Minibinder variants against a superfamily II helicase from Desulfovibrionaceae

The target is a protein annotated as DNA or RNA helicases of superfamily II, from Desulfovibrionaceae; the sequence used may be a single domain of it.

Target sequence: MAEDWNIIFSYTRKQAIEDGVLIDVTEQANRLGFKVNTCVTGHLYGDYLAPPAGLAGEGQSLEGRLHDLLFRTLIAAKSSSAGDRVEFDVLFLMKPGRWDTVHVLAIMGPGDHGEPVLTIMLPEDE

Starting binder sequence: MFMLKTSNDEYDYLYKIVTIEDGMTIEDVRKIAEEEAKKLNGNYEIDDDDDYILLVTVWRKKQ

Structure prediction before any mutation:
Amino acid sequence: MAEDWNIIFSYTRKQAIEDGVLIDVTEQANRLGFKVNTCVTGHLYGDYLAPPAGLAGEGQSLEGRLHDLLFRTLIAAKSSSAGDRVEFDVLFLMKPGRWDTVHVLAIMGPGDHGEPVLTIMLPEDE
Amino acid sequence: MFMLKTSNDEYDYLYKIVTIEDGMTIEDVRKIAEEEAKKLNGNYEIDDDDDYILLVTVWRKKQ
């Protein structure tokens, strides 16, 4: 059967980054040695990476929380069997004395040009 | 460790992210990449900017 591959205009990774649906964190991932385009979802970024108000005095910063997320991703990837995804938990301080356990999913897939890219997300973002 | 298989109209691709473990060297990673390329009758490249986390790309032309 000849497949009629209608050109379906899809929502691209580039467009997702422009829209803030994905946040490009490749520079930070590269510093940890991770050599692929890396994004976090806007949902994960806004809910957990941006520090809640009032936590700057608790040593919390976006950069530190992002570093923790990326480091945990690498640990999970190193210890898992081969595949396109890993799941792991990260603890985030959300108020003085309150830590949330956040379940995270990291998926490697093809980017807009078929290259490997990594997307780190909340399970509901899949 | 992450692994991704993709294709386009001309090529099949295999991507692996390989972590250098205790007792491994970059040469061990090259041997792994060479074996994968031989299995596919294809080519390989390693992104190895002297980090301990390496991207191995293997590709072959589709028939």
């Amino acid at each position: 059967m000849a497949e009629d591959w209608n050109i379906i205009f899809s929502y691209t990774r580039k467009q997702a980054i422009e829209d803030g649906v994905l946040i490009d964190v490749t520079e930070q991932a590269n510093r940890l040695g991770f050599k692929v385009n890396t994004c976090v979802t806007g949902h994960l970024y806004g809910d957990y990476l941006a520090p809640p108000a009032g936590l700057a005095g608790e040593g919390q910063s976006l950069e530190g929380r992002l570093h923790d997320l990326l480091f945990r991703t690498l640990i999970a990837a190193k210890s898992s069997s081969a595949g396109d995804r890993v799941e792991f938990d990260v603890l985030f301080l959300m108020k003085p004395g309150r830590w949330d356990t956040v379940h995270v999913l990291a998926i490697m897939g093809p980017g807009d040009h078929g290259e490997p890219v990594l997307t780190i997300m909340l399970p509901e973002d899949e | 460790m992450f692994m991704l298989k993709t294709s386009n109209d001309e090529y099949d691709y295999l991507y692996k992210i390989v972590t250098i473990e205790d007792g491994m060297t970059i040469e061990d990673v090259r041997k792994i990449a060479e074996e994968e390329a031989k299995k596919l009758n294809g080519n390989y490249e390693i992104d190895d900017d002297d980090d301990y986390i390496l991207l191995v790309t293997v590709w072959r032309k589709k028939q």

All structures here are predicted, and each effect comes from comparing the interface scores that a structure prediction model gives the designs, so nothing below is a laboratory measurement.

The first variant carries Y15N + D51H + Y52L + I53R and is compared with the starting design, which serves as the reference until a variant outranks it. In the reference, binder Y15, on a strand, rests against target P116, and I53, in a loop, sits against target G33, F34 and L74. The loop residues D51 and Y52 have no steady contact with the target. Predicted affinity is lower, and the reference stays. The model gives no dependable placement for the new side chains. I53R probably hurts by putting a charge where a nonpolar side chain met F34 and L74, but four mutations share the result.

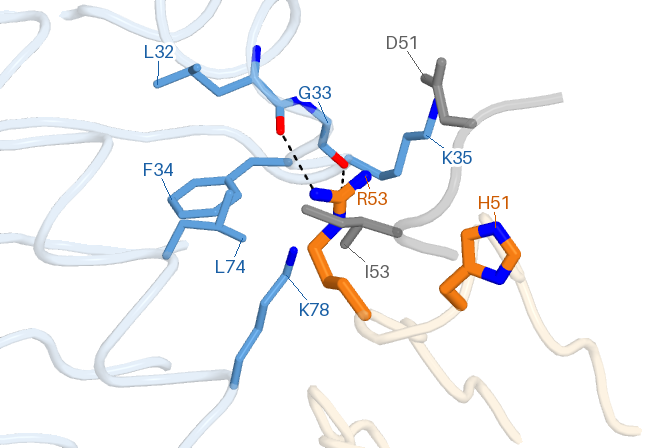
Close-up of I53R and D51H near target G33, F34, L74 and K78, with the old side chains in gray, the new ones in orange and the target's residues in blue. Each close-up shows one of several predicted models, with close polar atoms joined by dashes; only those that persist from model to model count as bonds in the text.

The next variant is E21A + L55I. Binder E21 is a loop residue that only just reaches target K78, while L55, on a strand, contacts P116. The variant ranks lower than the reference, which is kept. Its interface is not predicted clearly enough to read new contacts. E21A removes a negative charge close to a lysine, a plausible part of the loss; L55I keeps the side chain nonpolar and the same size, so its share is hard to judge.

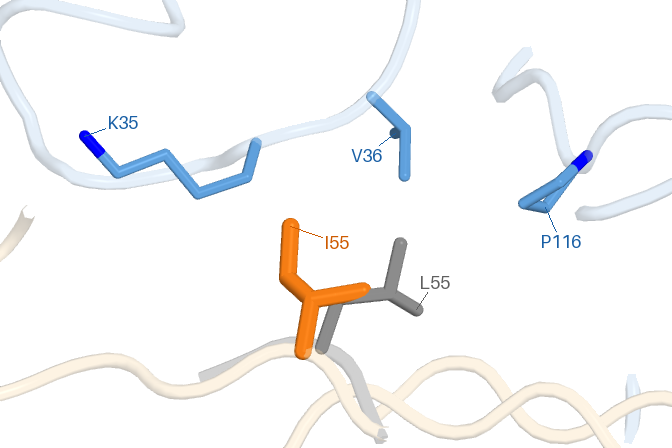
Close-up of L55I near target K35, V36 and P116, with the variant laid onto the earlier design's pose.

L4R + E21R comes next. L4 lies on the binder's first strand and covers target M108, G109, P110 and P116; E21 is again the loop residue at the edge of K78. There is a predicted loss, and the reference does not change. Neither arginine can be placed with confidence. Both mutations bring in positive charge, one at a largely nonpolar patch and the other beside a lysine, and either could be unfavorable.

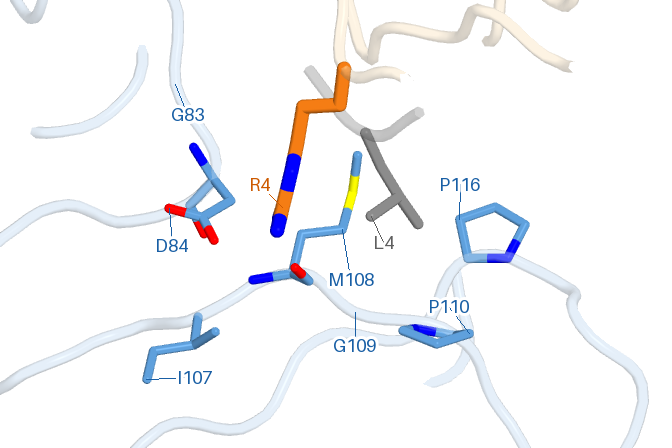
Close-up of L4R near target M108, G109, P110 and P116, with the variant laid onto the earlier design's pose.

The variant E21D + I53V changes two loop positions already described: E21, at the margin of K78, and I53, against G33, F34 and L74. Predicted affinity is far higher, and this variant becomes the reference. D21 now forms a salt bridge with target K78, and V53 stays on G33 and L74 but no longer contacts F34. The pairing of opposite charges likely helps, although glutamate carried the same charge, and the two mutations cannot be separated.

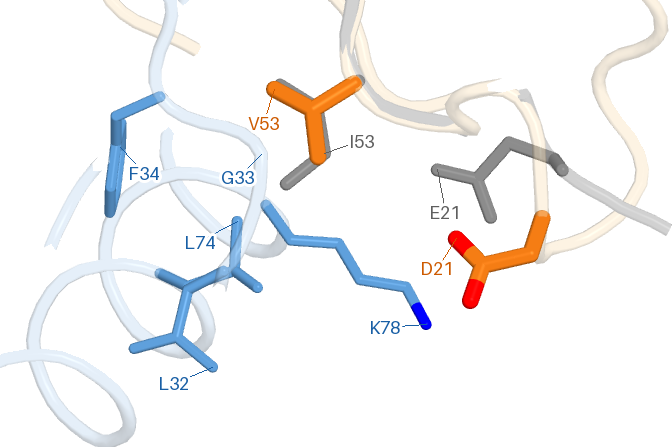
Close-up of I53V and E21D near target G33, F34, L74 and K78.

F2M + Y15F is tried on this new reference. F2, on the first strand, is surrounded by target T73, A77, D84, R85, V86, A106, M108 and L118, and Y15 contacts P116. The variant ranks far lower and is dropped. M2 still reaches A77, R85, V86, M108 and L118, and F15 still meets P116. However, neighboring M1 loses backbone hydrogen bonds with A77, S80 and G83. That loss fits the result, though which mutation causes it is unclear.

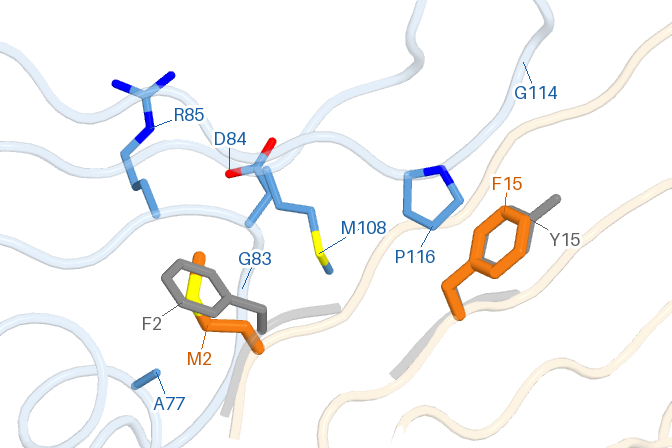
Close-up of F2M and Y15F near target A77, R85, M108 and P116.

In Y15F + V53I, the strand residue Y15 starts on P116 and the loop residue V53 on G33 and L74. The second mutation restores the isoleucine of the starting design. The outcome is a large predicted loss, so the reference stands. No contacts can be read with confidence, and they therefore do not explain the result. Y15F removes only a hydroxyl group, which may matter more than its size suggests.

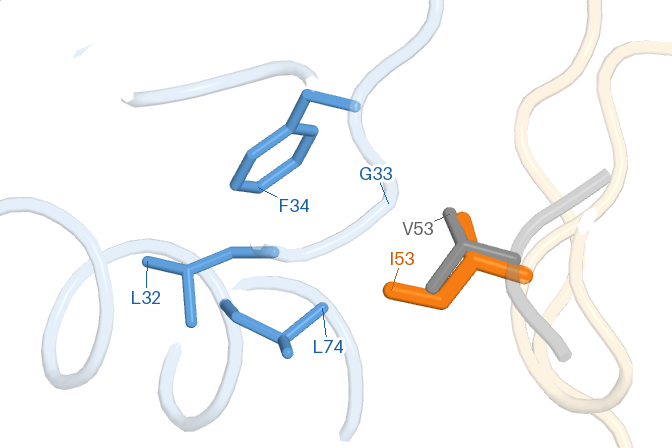
Close-up of V53I near target G33, F34 and L74.

M1K + I17D alters the chain start and a strand. M1 works through its backbone, which hydrogen-bonds with target A77, S80 and G83, while the I17 side chain sits against V36 and M108. Predicted affinity is far lower; the reference is unchanged. The model does not settle on a pose for either new residue. A likely contributor is I17D, which sets a negative charge against nonpolar neighbors.

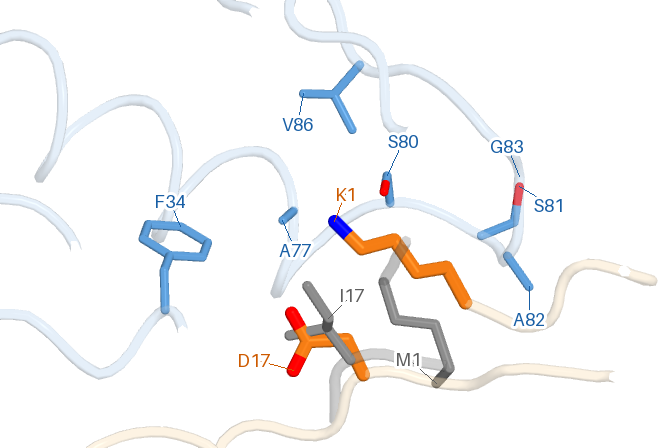
Close-up of M1K and I17D near target V86, F34, A77 and S80, with the variant laid onto the earlier design's pose.

Four mutations come together in I20K + D21E + L40Y + V53I. Loop residue I20 and helix residue L40 have no steady target contact, D21 holds the salt bridge with K78, and V53 lies on G33 and L74. This variant ranks far below the reference and is not carried forward. Its contacts are too uncertain to interpret. D21E and V53I together undo the pair that had brought a large predicted gain, which is consistent with the drop, but I20K and L40Y may also contribute.

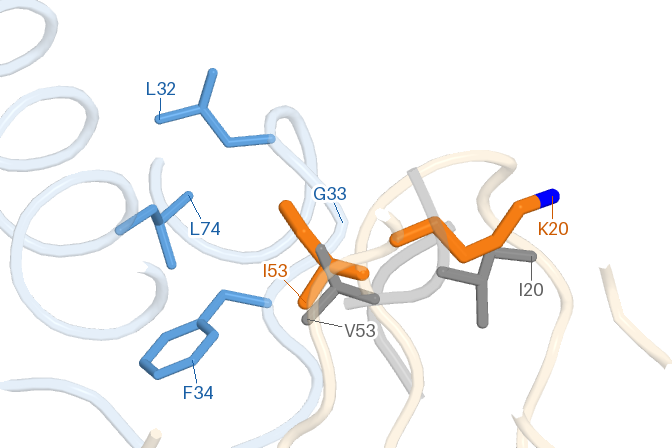
Close-up of V53I and I20K near target G33, F34 and L74.

F2Y + V53L returns to the first strand and the G33 loop. F2 has the same broad set of neighbors as before, from T73 to L118, and V53 touches G33 and L74. Again there is a large predicted loss, and the reference remains. The new residues have no reliable placement. Tyrosine would add a polar hydroxyl to a mostly nonpolar site, a possible cost, while the share of V53L is unknown.

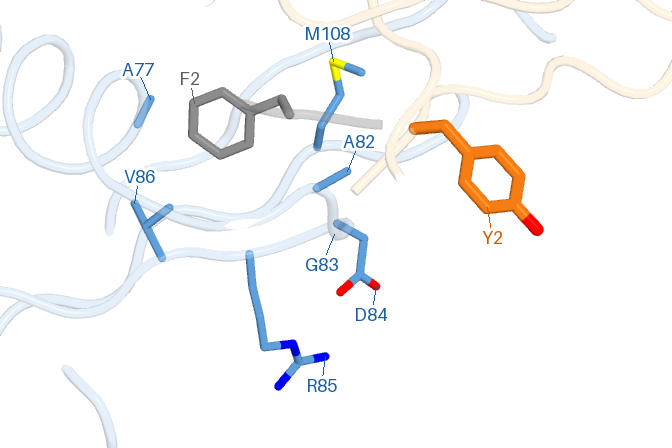
Close-up of F2Y near target A77, R85, V86 and M108, with the variant laid onto the earlier design's pose.

The variant T6Y + T19V replaces two threonines. T6, on the first strand, makes only slight contact with target P110 and G114, and T19, in a loop, lies against K78. The variant ranks higher and becomes the reference. Y6 now sits firmly on P110 and G114, and V19 reaches L74 and A77 as well as K78. A backbone hydrogen bond between M1 and G83 disappears, as does the D21 salt bridge with K78. The added nonpolar contact probably outweighs these losses.

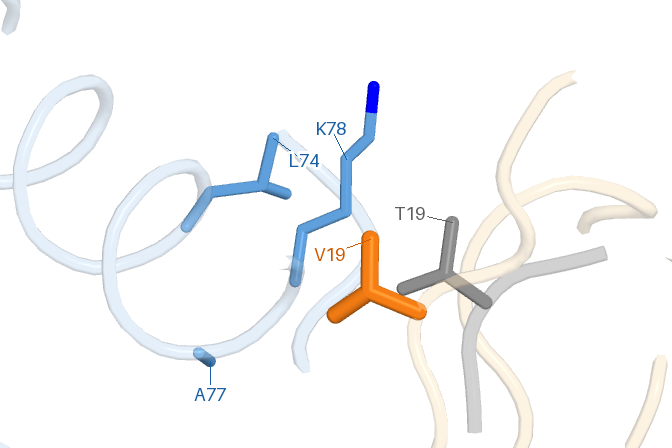
Close-up of T19V near target L74, A77 and K78.

I17M stands alone, so its effect can be read directly. I17, on a strand, contacts target F34, V36 and M108. Predicted affinity is higher, and the reference moves to this variant. M17 touches F34, K35 and V36 in place of the earlier set. Binder D50 gains a salt bridge with K35 and L55 now contacts K35, while V19 and Y52 lose contact with L74. Methionine's long, flexible nonpolar side chain seems to suit this site.

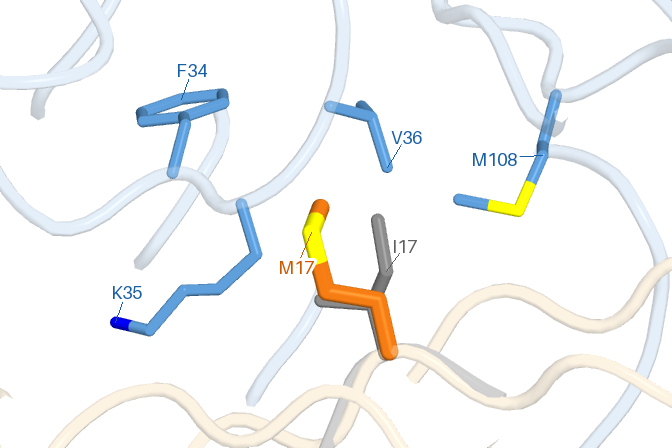
Close-up of I17M near target F34, K35, V36 and M108.

F2W + Y6L + Y15Q + D50Y changes three strand positions and a loop. F2 sits among A77, R85, V86, A106, M108 and L118; Y6 covers P110 and G114; Y15 meets P116; D50 pairs with K35. The variant falls far below the reference, which is retained. No trustworthy contacts emerge. Y6L and Y15Q both remove aromatic rings that met prolines, a likely part of the loss, though none of the four is isolated.

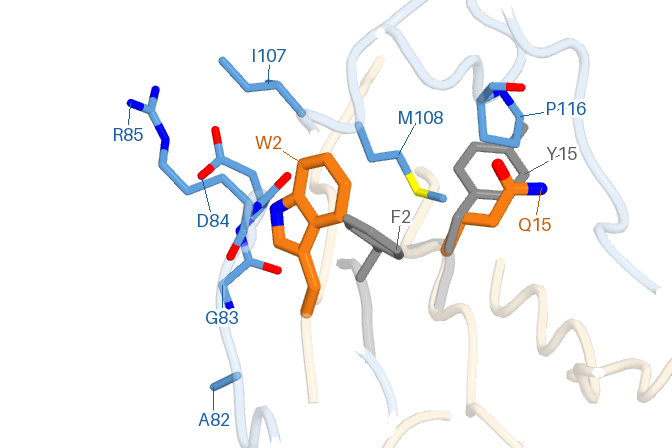
Close-up of F2W and Y15Q near target R85, I107, M108 and P116, with the variant laid onto the earlier design's pose.

In Y6S + M17I + V19T + V53I, the last three mutations bring back starting residues. Before the change, Y6 lies on P110 and G114, M17 on F34, K35 and V36, V19 on K78, and V53 on G33, with a hydrogen bond from V53's backbone to K35. Predicted affinity is far lower, and the reference holds. S6 hydrogen-bonds to the backbone of G114 but leaves P110; I17 contacts V36 and M108, T19 keeps K78, and I53 touches G33 and L74. The D50 salt bridge with K35 is lost. Serine's small side chain probably cannot replace tyrosine's nonpolar contact.

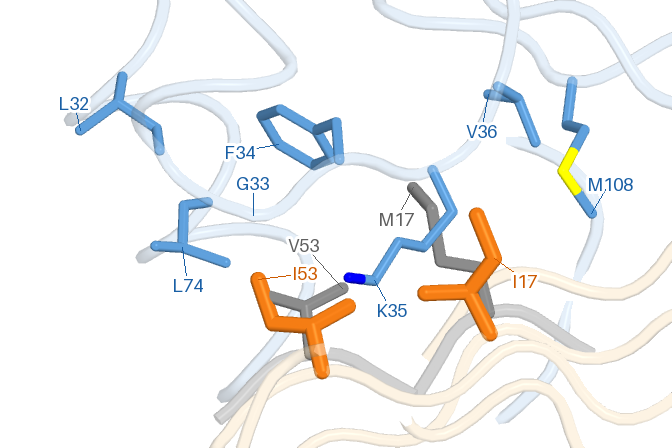
Close-up of V53I and M17I near target G33, F34, V36 and M108.

F2M + K16M + I20M + L54P includes one central position and three peripheral ones. F2 has the neighbors just listed for the tryptophan variant, I20 is at the fringe of K78, and K16 (strand) and L54 (loop) have no steady target contact. The variant ranks higher and becomes the reference. M2 exchanges A106 for I107 and keeps the rest. Elsewhere, M1's backbone gains a hydrogen bond to S80, M3 contacts A82, and Y15 hydrogen-bonds to the backbone of G114; M17 loses K35 and V36, and D50 loses its salt bridge. Flexible, nonpolar methionine evidently can fit at position 2, even though F2M accompanied a large loss when paired with Y15F. The other three mutations show no contact that explains a benefit.

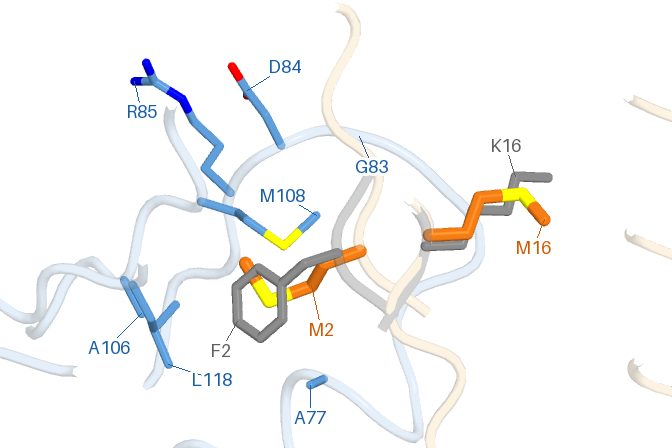
Close-up of F2M and K16M near target A77, R85, M108 and L118.

L4I + Y6R + M17I + D47S affects four strand positions. L4 covers M108, G109, P110 and P116, Y6 lies on P110 and G114, M17 meets F34 and M108, and D47 forms a salt bridge with K35. The result is a large predicted loss, with no change of reference. I4 keeps only M108 and G109, R6 grazes G114, I17 sits on V36 and M108, and S47 touches K35 without a charge to pair. Y15 also loses its hydrogen bond to G114. Thinner contact at the prolines and the missing salt bridge together fit the drop.

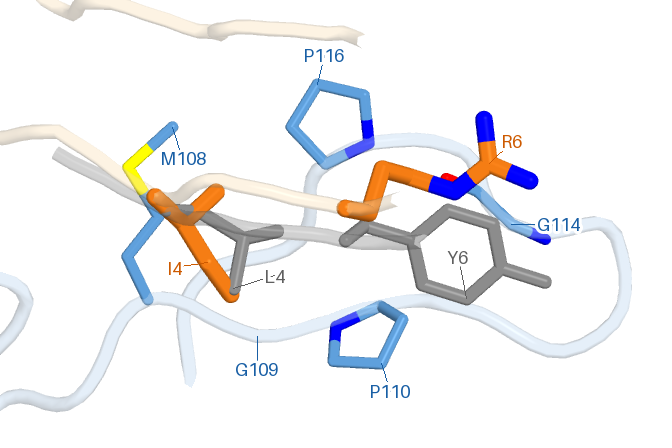
Close-up of L4I and Y6R near target M108, P110, G114 and P116.

M2E is another single mutation. M2, on the first strand, is packed among A77, R85, V86, I107, M108 and L118. The variant ranks far lower, and the reference stays. No confident contacts remain for E2. The likely reason is a negative charge placed in a mainly nonpolar pocket, and here no other mutation shares the blame.

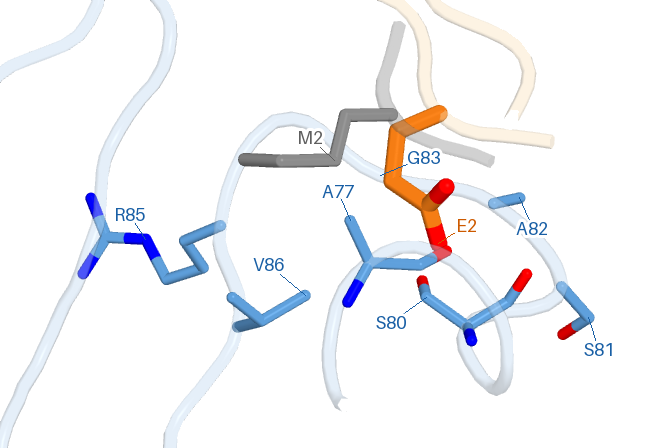
Close-up of M2E near target A77, S80, R85 and V86, with the variant laid onto the earlier design's pose.

The overall best design is therefore the variant that introduced F2M + K16M + I20M + L54P, on top of the earlier E21D, I53V, T6Y, T19V and I17M. Its predicted affinity is far higher than that of the starting design.

Final binder sequence: MMMLKYSNDEYDYLYMMVVMDDGMTIEDVRKIAEEEAKKLNGNYEIDDDDDYVPLVTVWRKKQ

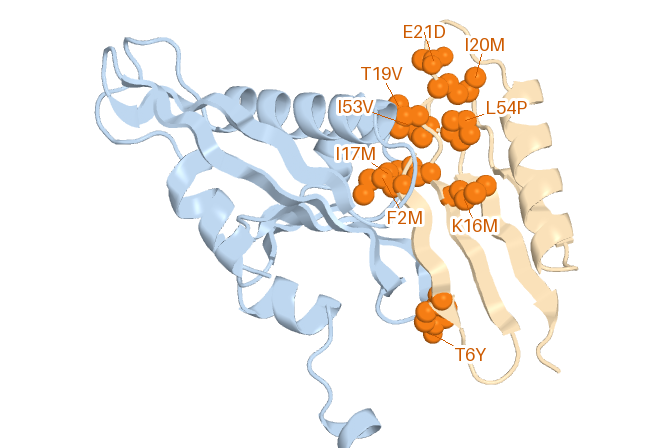
The whole final complex, with the target in pale blue, the binder in pale orange and the side chains that differ from the start as orange spheres.

What the predictions favor for this target is a nonpolar first strand. Position 2 wants an uncharged, nonpolar side chain for the pocket around A77, V86, M108 and L118: phenylalanine and methionine both appear in references, glutamate alone is costly, and tyrosine and tryptophan appear only in losing combinations. Leucine at 4 and tyrosines at 6 and 15 cover the surface formed by P110, G114 and P116. Every replacement tried from these residues accompanies a loss, though always alongside other mutations. M1 contributes through backbone hydrogen bonds, so the strand's start needs to stay in place.

Around F34, position 17 favors methionine, the one gain here that a single mutation isolates; aspartate there is best avoided. Valine suits position 19, beside L74, A77 and K78, and position 53, beside G33, though both came with partners. Near the target's lysines, acidic residues look sensible: D47 pairs with K35, and D21 lies by K78, although its salt bridge is absent from the final design. Arginine at 21 and lost charge at 47 both occur in losing variants. The benefit of K16M, I20M and L54P remains unexplained, so they are weaker guides than the contact positions.